Client: The target is a hemerythrin-like domain-containing protein from Gammaproteobacteria.

Its sequence is: MSKYQLPIVASDQIPLVELEVMNQVHREEVEMINQLGTLLINGLEVEPEIEKISHSLMAWIDHTQEHFEGENKMMMEHGFPAYPVHKGEHDQVLSGLESLQAQWLTEFNLEALADFIFIEWRNWFDSHVKTMDMVTAQFLGRFIR

The starting minibinder, 93 residues long, is: MTKEERYKLSELMLRKFIKLFKKWKAEFREAKKAGKAEEYIEKAKKFAEILVELLEGRAKKNILTEEEVKELVDKFKEEYKKFLKAIKKEEKQ

Folding the sequences together gives this model.
């Protein structure tokens, strides 16, 4: 029925991990992606605000880069054994976001951006937090509180 | 989430972290060059303990049955034993 549902992630559906600093960053990221989702739905139903969508996408990608850099630093500082596996997932997503941003700025394709945000990113975020972040947060929680 | 989805997510978590035991040689060799071979092994053991604790906790929280947790833990321990044998051989070389 509805391919694109708002909110993309409800605040009470954000998976929680044992380290609160990670939960706070996840809440911020979800708020930003839901705002981008609103702009995309309005664009599909009425008329796209290209500059607002572009700005929101860039801001969200910047926040995601900072999010992953912070997690990577914590993992390195505390010698998290699976850091290469966790960082590998971060690197793959960031590469995909670079491609997404380039395609958006070239084509302004609302449906392609919405498919990524509402479906691919949502599924990735849920899986990543419930697997990689949950184990990482439990390990790091032995050192950071 | 359905019970089947909870099991699949736990299995996915396991598979993601088993990759550590299959990609360890380059990292261990670098640790050996730095004089940190023992430190690498001890951190890998602690990681394994944490992963088992997480899986066993899912039975206590009724997310998975005890039988499902045992199945996943047994799969993990099988790969962990292979890893320990391989790293001990590499350490002696």
């Amino acid at each position: 029925m509805s391919k694109y549902q708002l909110p993309i992630v409800a605040s009470d559906q954000i998976p929680l991990v044992e380290l609160e600093v990670m939960n706070q960053v996840h809440r911020e990221e979800v708020e930003m992606i839901n705002q981008l989702g609103t702009l995309l739905i309005n664009g599909l139903e009425v008329e796209p605000e290209i500059e607002k969508i572009s700005h929101s996408l860039m801001a969200w990608i910047d926040h995601t880069q900072e999010h992953f850099e912070g997690e990577n630093k914590m993992m390195m500082e505390h010698g998290f054994p699976a850091y290469p596996v966790h960082k590998g997932e971060h690197d793959q997503v960031l590469s995909g976001l670079e491609s997404l941003q380039a395609q958006w700025l070239t084509e302004f394709n609302l449906e392609a951006l919405a498919d990524f945000i509402f479906i691919e990113w949502r599924n990735w975020f849920d899986s990543h937090v419930k697997t990689m972040d949950m184990v990482t947060a439990q390990f790091l929680g032995r050192f950071i509180r | 989430m359905t019970k089947e989805e909870r099991y699949k997510l736990s299995e996915l978590m396991l598979r993601k972290f088993i990759k550590l035991f299959k990609k360890w040689k380059a990292e261990f060799r670098e640790a050996k060059k730095a004089g940190k071979a023992e430190e690498y092994i001890e951190k890998a053991k602690k990681f394994a303990e944490i992963l088992v604790e997480l899986l066993e906790g899912r039975a206590k929280k009724n997310i998975l049955t005890e039988e499902e947790v045992k199945e996943l833990v047994d799969k993990f321990k099988e790969e962990y034993k292979k890893f320990l044998k391989a790293i001990k051989k590499e350490e002696k070389q």

What site does it cover?

Consultant: A mostly helical surface with an adjoining loop. The binder's first helix lies against target Thr131, Met132 and Val135, while its second meets the Phe80–Ala82 loop, Phe139 and Arg142. All structures and outcomes here are computed predictions, not measurements.

Client: How does L9M fare against the baseline, meaning the best design so far?

Consultant: About equally in predicted binding, so the start remains the baseline. Binder Leu9, in the first helix, rests against target Lys130, and methionine, similarly nonpolar, does the same.

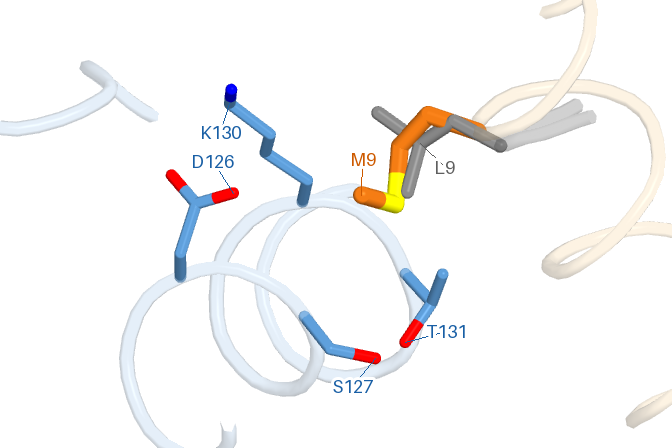
L9M near target Lys130 and Thr131, with the old side chain gray, the new one orange and target residues blue. These views use one predicted model apiece and draw its polar contacts as dashes; a bond that most other predictions lack is treated as absent in the text.

Client: Does the design with F17L and F47V bind more tightly?

Consultant: No, it is predicted to bind about as tightly, and neither is kept. Binder Phe17 sits against target Ala82, Met132 and Val135; leucine only grazes the first two. In the second helix, Phe47 covers target Phe80, Pro81 and Ala82, while valine keeps just Pro81. Both rings seem dispensable here.

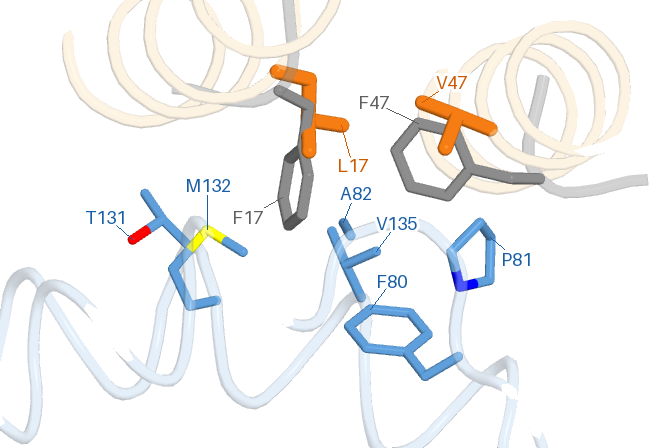
F17L and F47V with target Phe80, Pro81, Ala82, Met132 and Val135.

Client: I'm thinking about L9V with E27L. Worth it?

Consultant: Not for binding; no change is expected. Valine preserves the contact with target Lys130. Further along the first helix, Leu27 settles against target Pro84, which Glu27 only brushes, but the pair brings no net benefit.

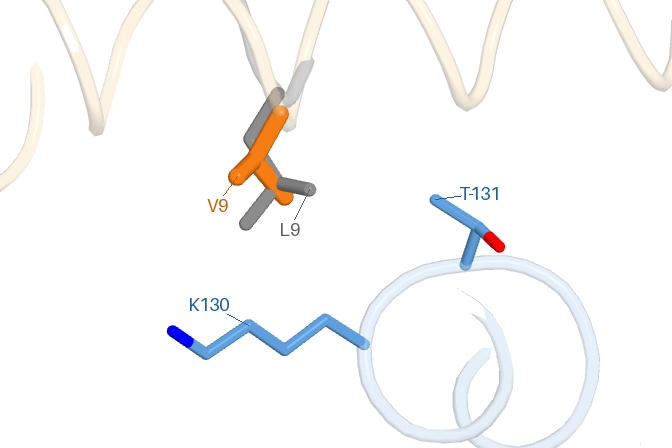
L9V beside target Lys130 and Thr131.

Client: Does K16N with I50Y retain, exceed or fall short of the baseline's binding?

Consultant: It is predicted to fall far short. Binder Lys16, in the first helix, forms a salt bridge with target Glu89, hydrogen-bonds to Thr131 and lies against Met132. Asparagine is shorter and uncharged. Tyrosine adds bulk where Ile50, in the second helix, meets target Gln138, Phe139 and Arg142. Either could be responsible, and the variant has no reliable placement to inspect.

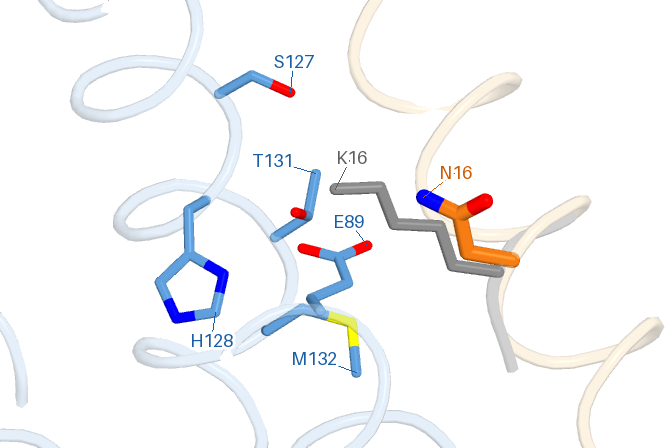
K16N laid onto the earlier design's pose, with target Glu89, Thr131 and Met132.

Client: Is L9Q with I50H an upgrade or a downgrade?

Consultant: A predicted downgrade. Both mutations make nonpolar side chains more polar, which may weaken packing on target Lys130 and around Phe139. That is an inference, since the binder's position becomes uncertain.

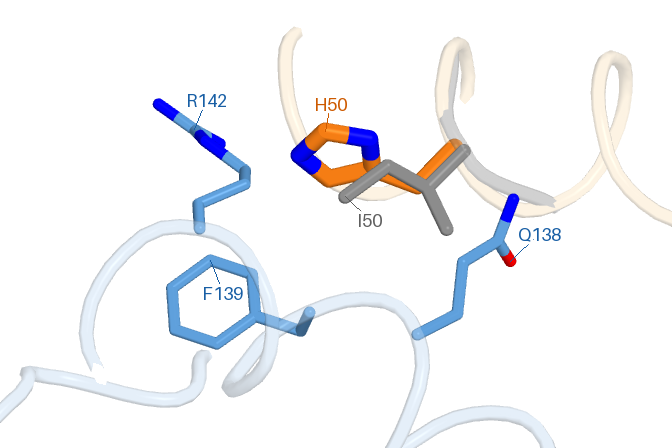
I50H with target Gln138, Phe139 and Arg142.

Client: How does K16I with E27M fare?

Consultant: Far worse, by prediction, with no dependable binding arrangement. Isoleucine can make neither the salt bridge nor the hydrogen bond of binder Lys16. That seems a likelier cause than changing the peripheral Glu27, though this pair cannot separate them.

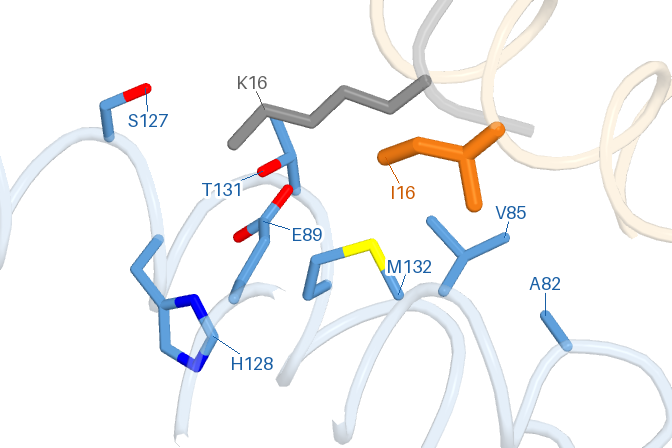
K16I among target Glu89, Thr131 and Met132.

Client: Does K16T with K43M bind more tightly than the baseline?

Consultant: No, less tightly, the prediction says. Threonine is polar, but short and without a charge to pair with target Glu89. Binder Lys43, in the second helix against target Gly79, also loses its charge. The new contacts are too uncertain to apportion blame.

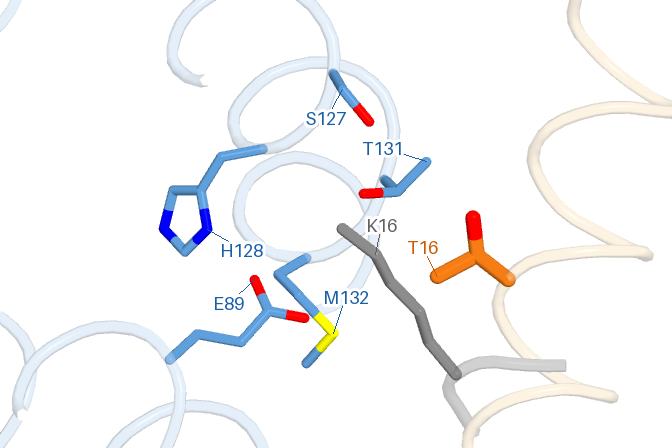
K16T near target Glu89, Thr131 and Met132.

Client: Is L20V worth making?

Consultant: Probably, yes. A large gain in binding is predicted, and this becomes the baseline. Binder Leu20, in the first helix, only skims target Pro81 and Val85, whereas valine nestles against Pro81 and Ala82. Binder Phe17 also gains target Thr131, Lys19 reaches target Val85, and Lys43 hydrogen-bonds to the backbone of target His78. The smaller side chain plausibly lets the helices seat more closely.

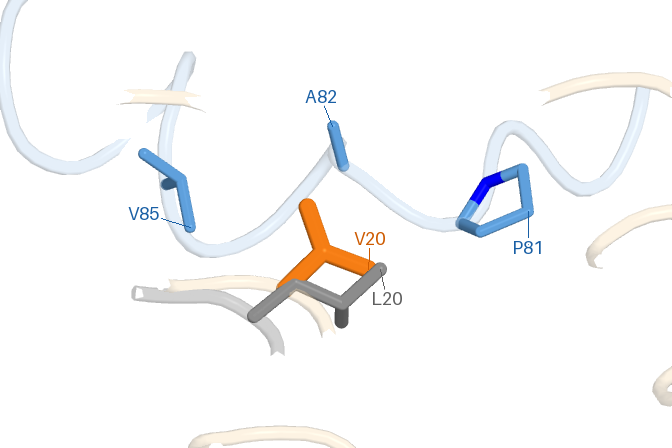
L20V with target Pro81, Ala82 and Val85.

Client: Does adding F47V and L51W retain that binding, exceed it or fall short?

Consultant: It is expected to fall far short, and the binder cannot be placed reliably. Its Phe47 now spans the target loop, Val135 and Phe139, while nearby Leu51 hardly reaches target Val135. Since F47V is tolerated in an earlier pairing, crowding by tryptophan is a reasonable suspicion, but the baseline differs too.

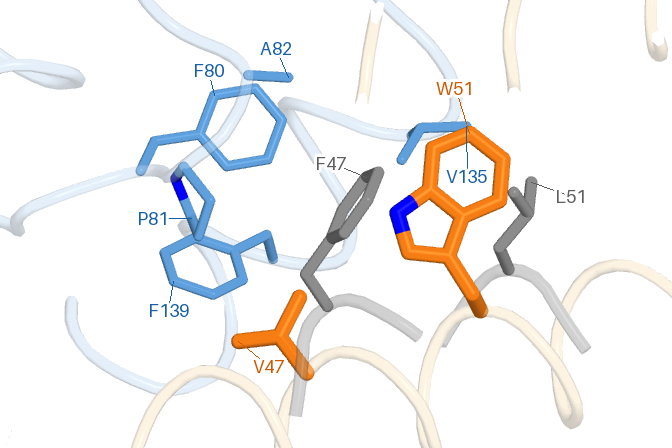
F47V and L51W laid onto the earlier design's pose, with target Pro81, Val135 and Phe139.

Client: F17I with K43V: upgrade or downgrade?

Consultant: Neither; a sideways move is predicted, so the baseline stands. Binder Ile17 keeps only target Val135 of the ring's partners. Val43 gives up the hydrogen bond to target His78, but touches Pro81 and retains Phe139. A new hydrogen bond from binder Arg58 to the backbone of target Lys130 may help compensate.

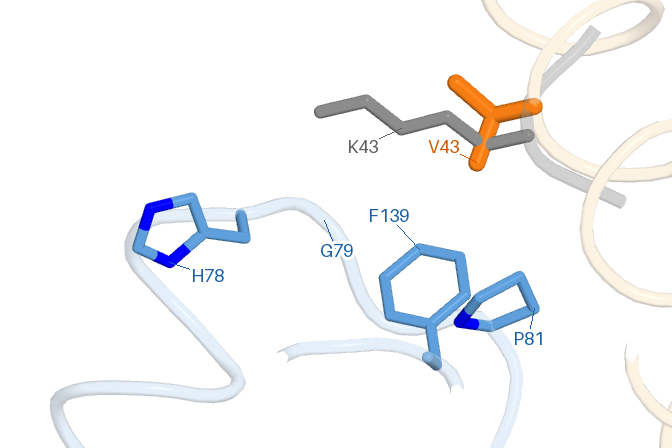
K43V with target His78, Gly79, Pro81 and Phe139.

Client: How does K16M alone fare?

Consultant: Far worse in predicted binding, with no trustworthy pose. This isolates binder Lys16. Methionine offers similar length and a nonpolar surface but no charged tip, so the links to target Glu89 and Thr131 are probably what matters.

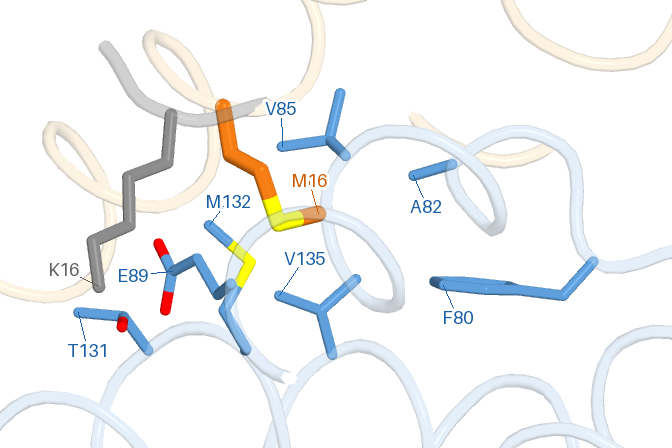
K16M among target Val85, Glu89, Thr131 and Met132.

Client: Does M13L with R58Y bind more tightly?

Consultant: Yes, it is predicted to bind far more tightly, and both join L20V in the baseline. In the first helix, Leu13 keeps methionine's contact with target Thr131 but loses Val135. In the second, Tyr58 hydrogen-bonds to the backbone of target Lys130, which Arg58 scarcely touches. Binder Trp24 also gains a hydrogen bond to the backbone of target Pro81. The stiffer tyrosine may steady the interface, but the credit belongs to the pair.

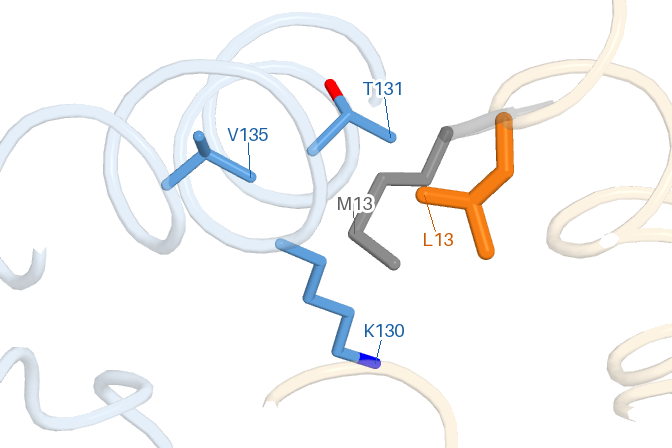
M13L beside target Lys130, Thr131 and Val135.

Client: What about K19H with K43Y? Worth it?

Consultant: Not for binding, which is expected to stay about level. In the first helix, His19 loses lysine's contact with target Val85. Binder Tyr43 trades target His78 and Phe139 for Pro81. Contacts gained by binder Leu9 and Leu12 may offset the losses.

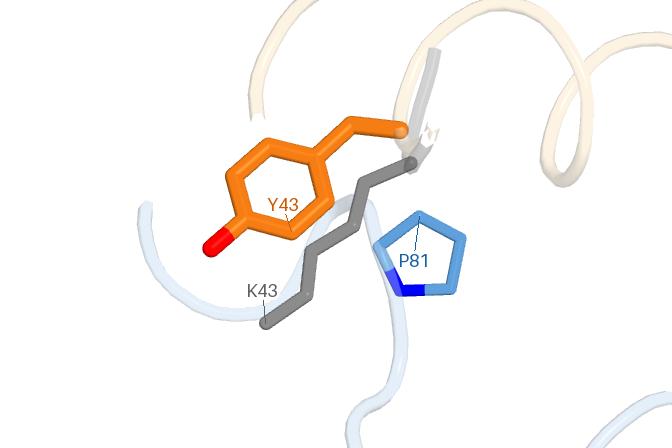
K43Y near target Pro81, with the old binder laid onto the new pose.

Client: Does E27N with K43H match, exceed or fall short of the baseline?

Consultant: Its predicted binding falls short. Binder Glu27 rests on target Pro84 in this baseline, and the shorter asparagine largely loses that. Yet binder His43 hydrogen-bonds to the backbone of target His78 and Gly79 and meets Pro81 and Phe139, so the contacts do not clearly explain the decline.

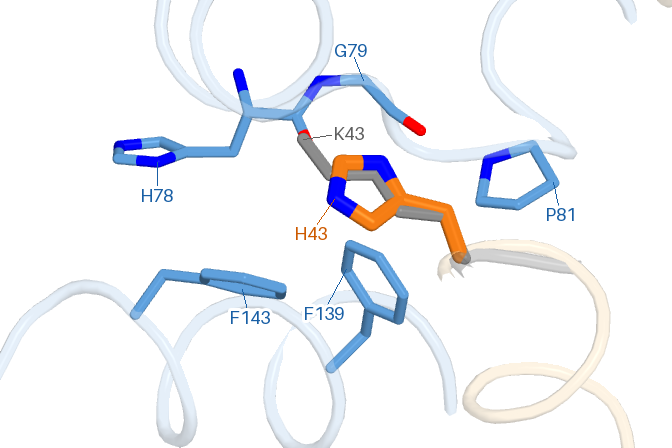
K43H with target His78, Gly79, Pro81 and Phe139.

Client: Is F17L with K19E an upgrade or a downgrade?

Consultant: Neither, by prediction, so they are not kept. Binder Leu17 lets go of target Thr131, Met132 and Val135, and Glu19 only grazes target Val85. The binder shifts, bringing its Leu9 onto target Lys130 and its Leu12 onto Thr131, which may balance things.

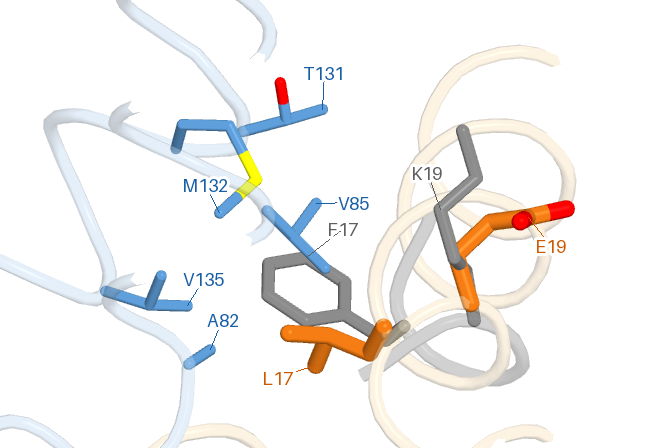
F17L and K19E with target Ala82, Val85, Thr131, Met132 and Val135.

Client: How does F47D with I63M fare?

Consultant: Better in predicted binding, making it the baseline. Binder Asp47 keeps only target Pro81 from phenylalanine's broad nonpolar patch, and binder position 63, in a loop, has no lasting target contact before or after. The pose shifts, and binder Leu9, Leu12 and Leu13 gain target Lys130, Thr131 and Val135 respectively. Reseating may explain the gain; the mutated residues' own contacts do not.

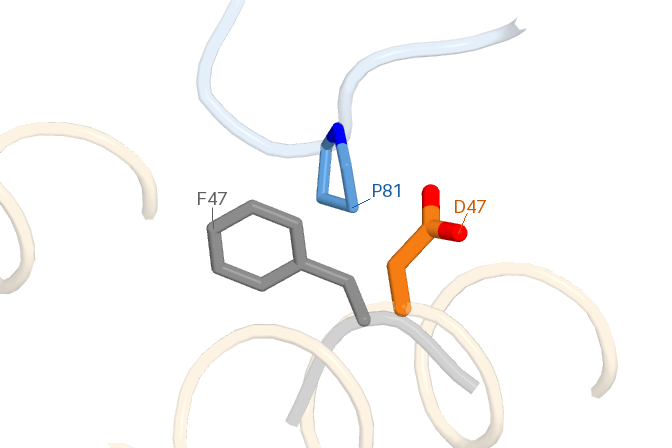
F47D beside target Pro81, with the old binder laid onto the new pose.

Client: Which design is best overall?

Consultant: The one carrying M13L, L20V, F47D, R58Y and I63M, which is predicted to bind far better than the start, with a confidently modelled interface.

Its sequence is: MTKEERYKLSELLLRKFIKVFKKWKAEFREAKKAGKAEEYIEKAKKDAEILVELLEGYAKKNMLTEEEVKELVDKFKEEYKKFLKAIKKEEKQ

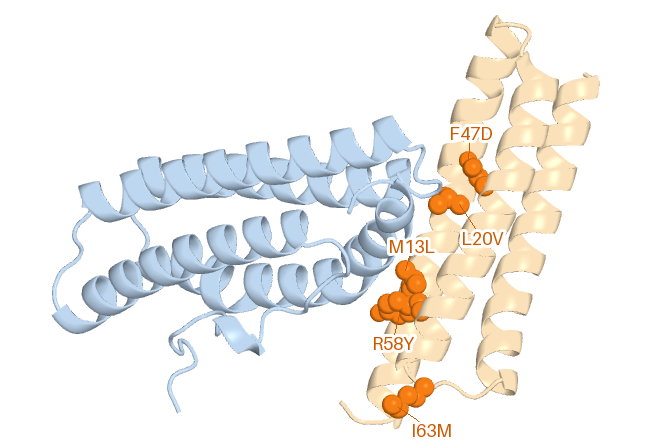
The whole final complex, with the target pale blue, the binder pale orange and side chains that differ from the start as orange spheres.

Client: So what does this target want from a binder?

Consultant: The predictions most clearly favor lysine at binder position 16, linking to target Glu89 and Thr131, and a compact valine at 20, against target Ala82 and Val85. Around them, the best design lays leucines 9, 12 and 13 along target Lys130, Thr131 and Val135, and puts nonpolar Ile50 and Leu54 on target Phe139. Binder Trp24 and Tyr58 hydrogen-bond to the target backbone, while Glu53 and Lys61 pair with target Arg142 and Glu18. Tyr58 is favored together with Leu13, and Asp47 together with Met63. Binder position 17 accepts smaller nonpolar side chains in the combinations tried.

Above all, the predictions argue against replacing Lys16. With less certainty, because those mutations come in pairs, they also disfavor tyrosine or histidine at 50, tryptophan at 51, and Asn27 combined with His43.